Reading the interface of a minibinder for a hemerythrin-like protein

The target is a hemerythrin-like domain-containing protein from Myxococcaceae. Its binding site is a largely helical surface, with hydrophobic side chains bordered by polar and charged ones.

Target sequence: MRVASAPPFRKAPLSPAPAASPSSATAALRTAHGTLRHSLIALERCEDAGLVSALRALKPALEQNLAAKDQLYQDSAKAFERAGQPGPAQILRIFEQNMGLVSSSVRGFLASIDSAKDPRSLRDRLPTVVRVLRERMDSEERAVFPLFDRSATL

Starting binder, a 66-residue minibinder: MSRKEVMKKLIKQLKKLQKEMKKWFLKLLPPYSDLDEAVDKFLKLNKIFVEIMEGFLEVWEEEEEE

The two are predicted to dock like this:
Amino acid sequence: MRVASAPPFRKAPLSPAPAASPSSATAALRTAHGTLRHSLIALERCEDAGLVSALRALKPALEQNLAAKDQLYQDSAKAFERAGQPGPAQILRIFEQNMGLVSSSVRGFLASIDSAKDPRSLRDRLPTVVRVLRERMDSEERAVFPLFDRSATL
Amino acid sequence: MSRKEVMKKLIKQLKKLQKEMKKWFLKLLPPYSDLDEAVDKFLKLNKIFVEIMEGFLEVWEEEEEE
């Protein structure tokens, strides 16, 4: 039997209690994610004739973004470990391993751009790549950036 | 159950979920058998993973306040 529950109570005002102030690192990542989201929308709207060009233009920025986040995952997990907080560190490492699967799939797609004979094959795979990238960005902003912010104050 | 015990259980759940996600990940590698299903399953599991992470963060933050 389903019981109608009261909505969760929250203090007013809604502050992110004990969350550290947003770090310059997560502020930069939010900006990069905004730019990347705009680029992904443009790719989805792009004509087939321009798709290879648009993907080549995006490739270095996307690879740089993935590599920069790899470094930040490592630095934050190490900071938690040095501070004697292995739980948060372990969660970051598990999540990073999962996102490494996403990165491998995306890098495989990007590596195929130069060997693609037909933009339609890239077009067929593009929705999958966009879906996994959006999920990664959404997940990170929701559950990882708070840990990055907290680790910056350790 | 104490907050520390809750946090340990949540980490155990994340590890179990990661093993399931790795099974679906293998289908995302060549030769790409049934890619649409593999992506859907991987993404659904990731959403659950994120919910469990958020639950951990809430308990961890409450523990730090004490």

The binder's first helix lies along target Ile91, Ile94 and Leu101. Its second helix runs from target Thr128 and Arg131, past Glu135 and Arg142, to Arg150. All structures and binding effects described here are computed, and only experiments could confirm them.

What happens when F49M and L57I are made together in the second helix? The mutant ranks better than the start and becomes the running best. Binder Phe49 lay against target Ile94 and Phe95, whereas Met49 meets Phe95 and Asn98. Ile57 keeps the leucine's partners, target Ala143 and Leu147. Elsewhere, binder Leu14 reaches target Ile94 and binder Trp60 gains a hydrogen bond to target Gln85, though some other contacts lapse. Flexible methionine may let the helices settle more comfortably, but neither substitution can be credited separately.

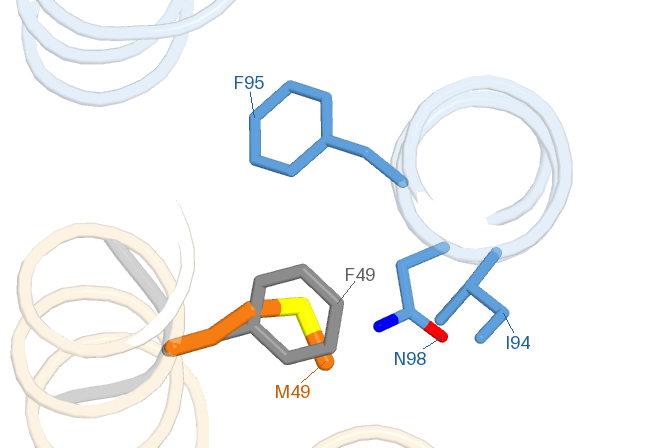
F49M near target Ile94, Phe95 and Asn98, with the old side chain in gray, the new one in orange and target residues in blue. Dashes in these pictures mark polar contacts in a single prediction; the text goes by what most predictions agree on, which may be fewer bonds.

How does the second helix take L35T with N46Y? A large loss is predicted. Binder Leu35 only grazed target Thr128, but Asn46 formed hydrogen bonds to target Glu135 and Ser139. The mutant cannot be placed reliably on the target, so its contacts are unknown. A bulky ring replacing a small, well-paired amide is a plausible cause, although L35T may contribute.

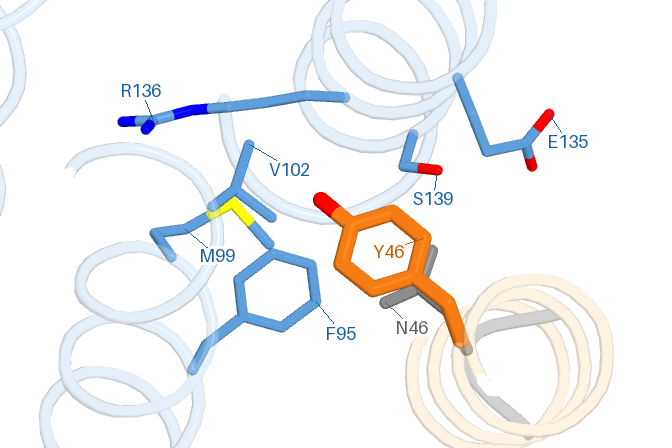
N46Y with target Phe95, Met99, Val102, Glu135, Arg136 and Ser139.

What about two arginines, K15R in the first helix and L35R in the second? The pair is predicted to be neutral, and the running best stands. Binder Arg15 rests on target Ile94 as the lysine did, probably through the hydrocarbon stretch that both side chains share. Arg35 gives up the faint touch on target Thr128 and finds no lasting partner.

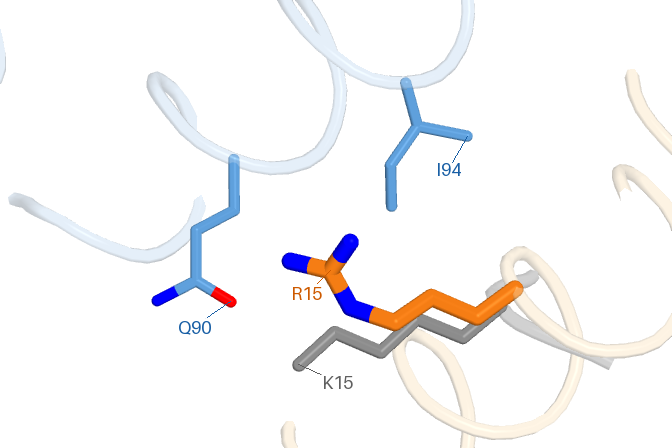
K15R beside target Gln90 and Ile94.

Does I57F, late in the second helix, make a difference? It ranks about level with the running best and is not kept. Binder Ile57 contacted target Ala143 and Leu147, and the phenylalanine shifts to Pro146 and Leu147. This hydrophobic patch seems to have room for a ring without rewarding the extra size.

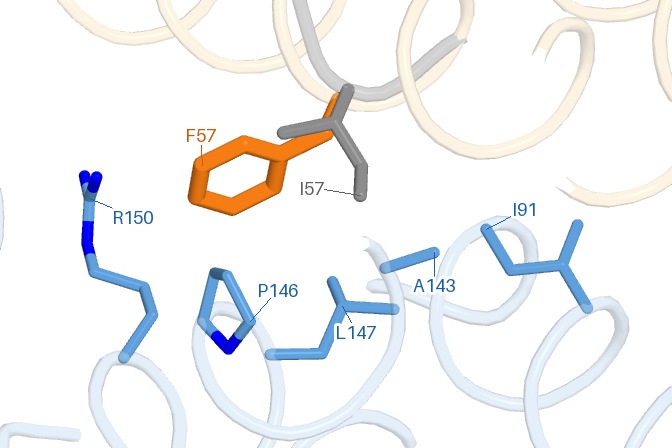
I57F among target Ile91, Ala143, Pro146, Leu147 and Arg150.

What follows from D40M and E61D, both in the second helix? Together they are predicted to impair binding severely. Binder Asp40 formed a salt bridge with target Arg131, which uncharged methionine merely brushes. Asp61 preserves the glutamate's salt bridge to target Arg150, but neighboring binder Trp60 loses its hold on target Gln85. The missing charge pair is a natural suspect, though the shorter acid might also pull the helix end out of position.

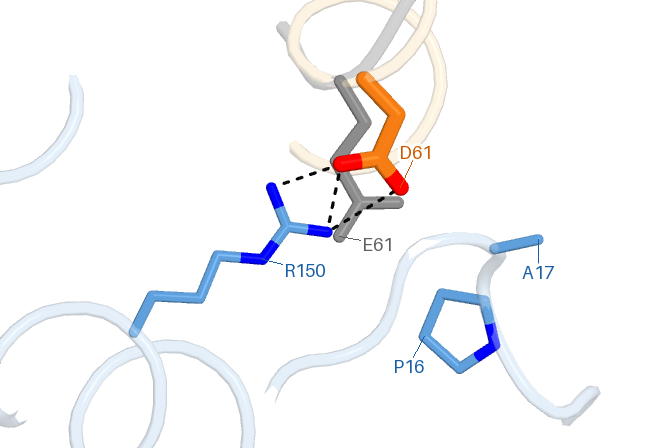
E61D with target Pro16, Ala17 and Arg150.

How does L14V fare in the first helix? It ranks far worse. Binder Leu14 spanned target Ile91 and Ile94, while the shorter valine reaches only Ile94. On the other helix, binder Phe56 loses target Gly87, and Trp60 and Glu64 lose contacts with target Gln85. New contacts from binder Met7 and Gln18 do not compensate. Leucine's reach probably helps seat both helices on this hydrophobic ridge.

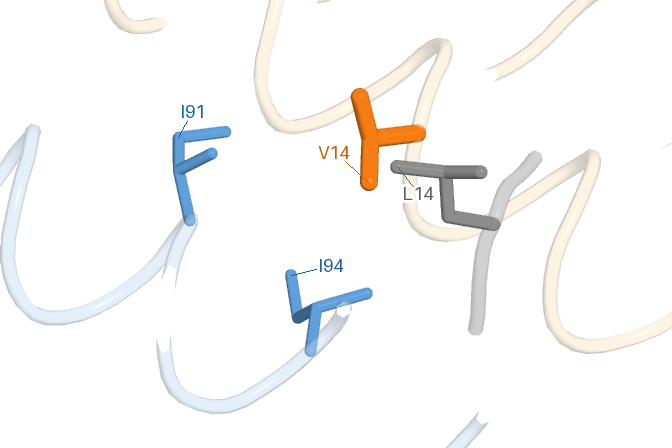
L14V next to target Ile91 and Ile94.

What does E64D do near the binder's C-terminus? It is expected to hurt considerably. Binder Glu64 was hydrogen-bonded to target Gln85, and the aspartate, one carbon shorter, forms a salt bridge with target Arg150 instead. The link to the Gln85 loop may be the more valuable one, but this exchange hardly explains so large a drop.

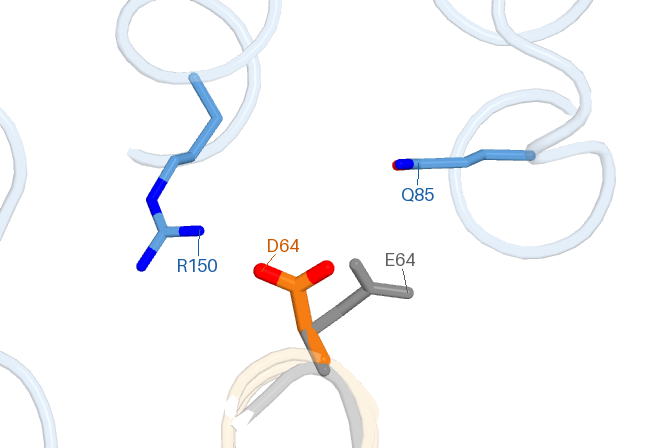
E64D with target Gln85 and Arg150, the old binder laid onto the new pose.

And K15Y, on its own in the first helix? The prediction is essentially unchanged, so the lysine stays. Binder Tyr15 leans on target Ile94, just as lysine and arginine did. The position appears to need some nonpolar surface, with little preference for a positive charge or a ring.

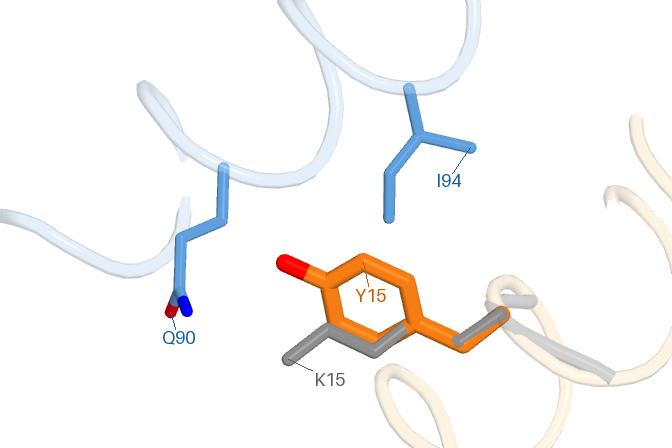
K15Y alongside target Gln90 and Ile94.

What is the effect of F42H in the second helix? This substitution is predicted to be deleterious. Binder Phe42 sat against target Val102, whereas histidine loses that contact and only skims Leu101. A smaller, more polar ring is probably a poorer match for these aliphatic side chains.

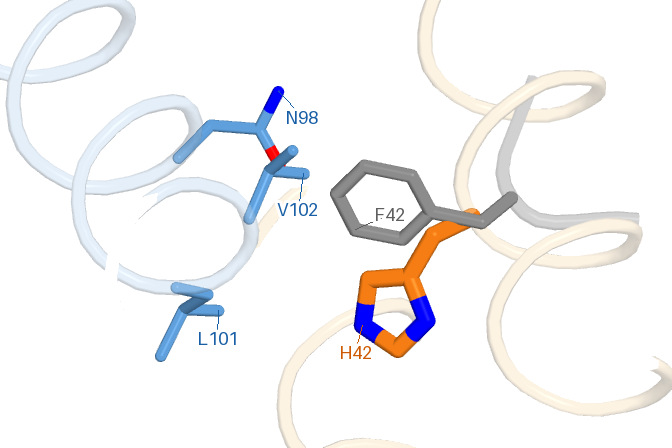
F42H near target Asn98, Leu101 and Val102.

How do E51N and E54D play out in the middle of the second helix? The result is a large predicted loss. Binder Glu51 had only a glancing contact with target Arg142, and Asn51 has none that persists. Glu54 formed a salt bridge with that arginine, while Asp54 lies at the very edge of contact with Arg142 and Ala143. Binder Trp60 also loses its hydrogen bond to target Gln85. Aspartate may have the charge without the reach, although E51N removes a nearby charge at the same time.

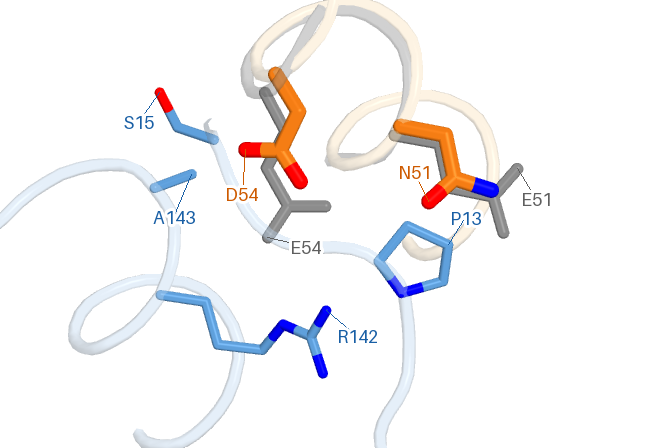
E54D and E51N with target Pro13, Ser15, Arg142 and Ala143.

What does position 42 make of F42W? The substitution is predicted to improve binding, and this mutant becomes the running best. Where binder Phe42 met target Val102, the tryptophan also reaches Met99, Val132 and Glu135, spanning two target helices. Binder Phe25, Leu28 and Leu29 gain contacts with target Val102, Thr128 and Ser105 respectively, while binder Met21 eases away from target Asn98. Taken with the histidine result, this suggests a roomy hydrophobic pocket that a larger ring fills more fully.

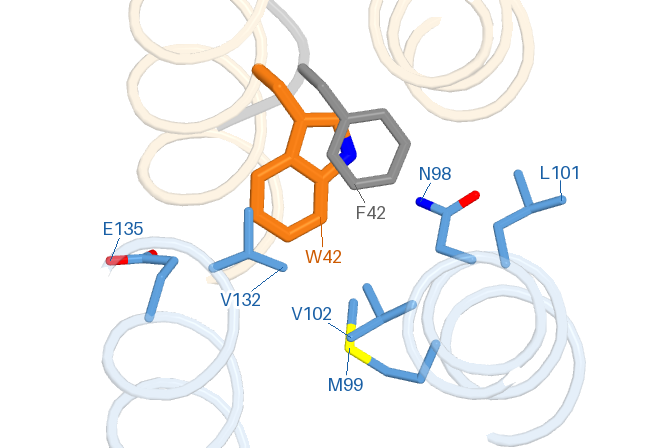
F42W among target Asn98, Met99, Leu101, Val102, Val132 and Glu135.

What comes of F25H in the first helix with E54S in the second? The mutant ranks worse than the running best. Binder Phe25 covered target Leu101, Val102 and Ser105, and histidine retains only Leu101. Nearby binder Lys22, Leu28 and Leu29 lose contacts too. Ser54 offers target Arg142 a hydrogen bond in place of the glutamate's salt bridge. Reduced hydrophobic cover and the lost charge pair could each account for the decline.

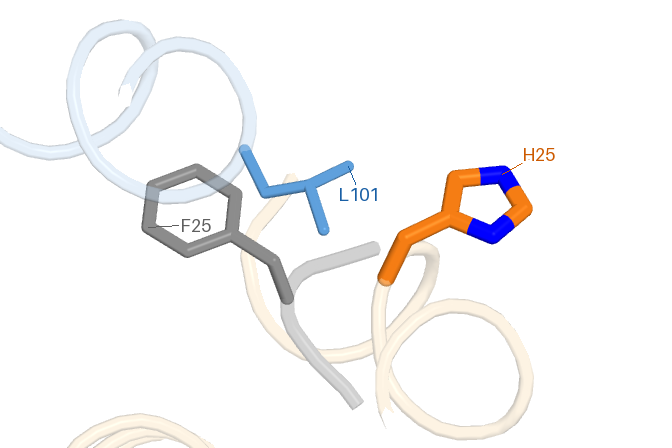
F25H beside target Leu101, the old binder laid onto the new pose.

How does K15F combine with L29G, in the loop between the binder's helices? The combination is expected to hurt. Binder Phe15 keeps the lysine's contact with target Ile94 and adds Gln90. Leu29 rested on target Ser105, and glycine has no side chain to do so. Since position 15 accepted tyrosine, suspicion falls on the glycine, which may also loosen the loop, but it is not tested alone.

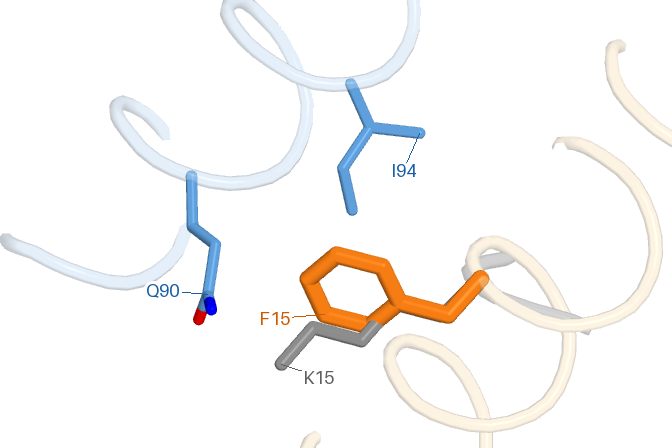
K15F with target Gln90 and Ile94.

What about V6I, early in the first helix, together with L29F? This pair is predicted to impair binding. Neither valine nor isoleucine at binder position 6 stays in touch with the target, and Phe29 meets target Ser105 as the leucine did. The contacts offer no clear reason for the loss.

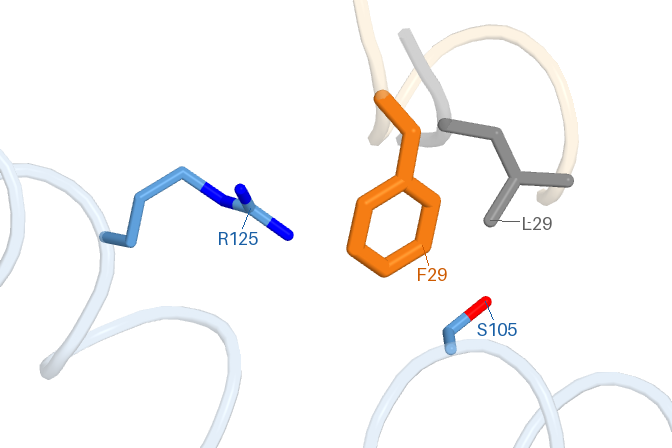
L29F, made with V6I, near target Ser105 and Arg125.

What if L29F is paired with M21S in the first helix? The predicted effect is neutral, and neither substitution is kept. Binder Met21 was only loosely in touch with target Asn98, and the serine hydrogen-bonds to it. Phe29 extends the leucine's contact with target Ser105 to Ser104. Binder Asn46 gains a hydrogen bond to target Asn98, while binder Gln18 loses one to target Gln97. Either Phe29 is harmless and V6I caused the previous loss, or Ser21 offsets a cost of the ring.

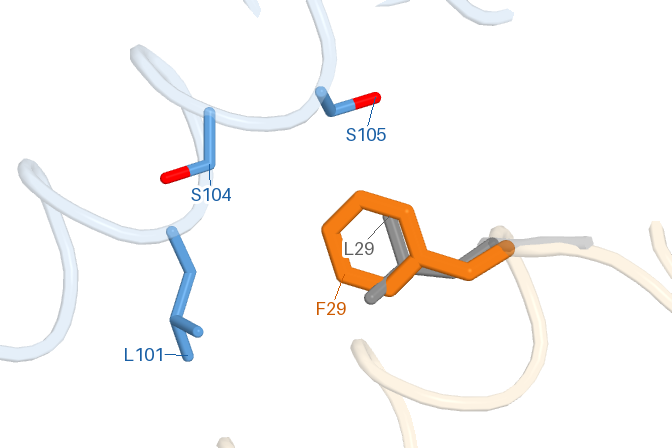
L29F, made with M21S, near target Leu101, Ser104 and Ser105.

How does the second helix respond to L43Y? The mutant ranks far worse. Binder Tyr43 touches target Arg131 and Glu135, just as the leucine did. Binder Leu28 loses target Thr128, while binder Met21 and Asn46 gain contacts with target Asn98. The ring may crowd the neighboring salt bridges, but the contacts do not account for the size of the loss.

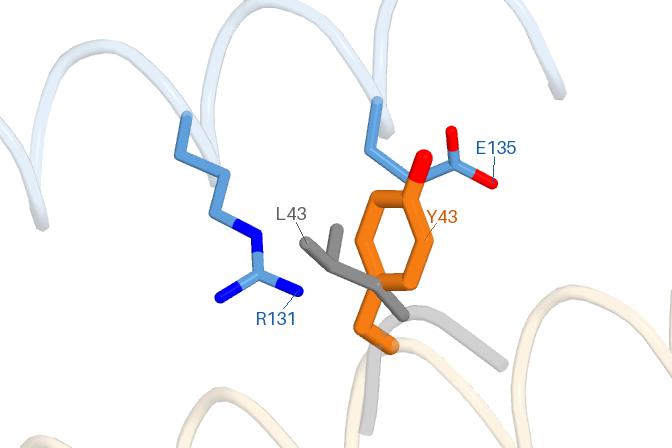
L43Y against target Arg131 and Glu135.

The best design overall carries F49M, L57I and F42W. It ranks far better than the start, and its interface is predicted with confidence.

Final binder: MSRKEVMKKLIKQLKKLQKEMKKWFLKLLPPYSDLDEAVDKWLKLNKIMVEIMEGFIEVWEEEEEE

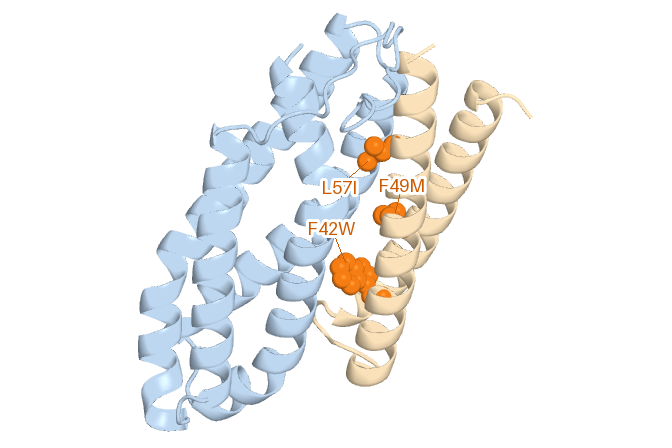
The final complex, with the target in pale blue, the binder in pale orange and the side chains that differ from the start as orange spheres.

For this target, the predictions favor well-fitted hydrophobic side chains flanked by polar contacts. The clearest preferences are tryptophan at binder position 42, against target Met99, Val102 and Val132, and leucine at binder positions 14 and 43. Binder Met49 and Ile57 are favored as a pair, though 57 also accepts phenylalanine, and position 15 tolerates lysine, arginine or tyrosine. Binder Phe56 and Trp60, never varied, cover the region around target Pro88.

Among the polar contacts, the predictions favor binder Glu64 reaching target Gln85. With less certainty, because they changed only in pairs, they favor binder Asp40, Glu54 and Glu61 opposite target Arg131, Arg142 and Arg150, and binder Asn46 beside target Glu135 and Ser139. The same caution applies to keeping binder Phe25 over target Leu101 and a side chain at binder position 29. The changes to avoid, by these estimates, are shortening the interface glutamates or Leu14, putting a small polar ring at position 42, and placing tyrosine at 43 or, probably, 46.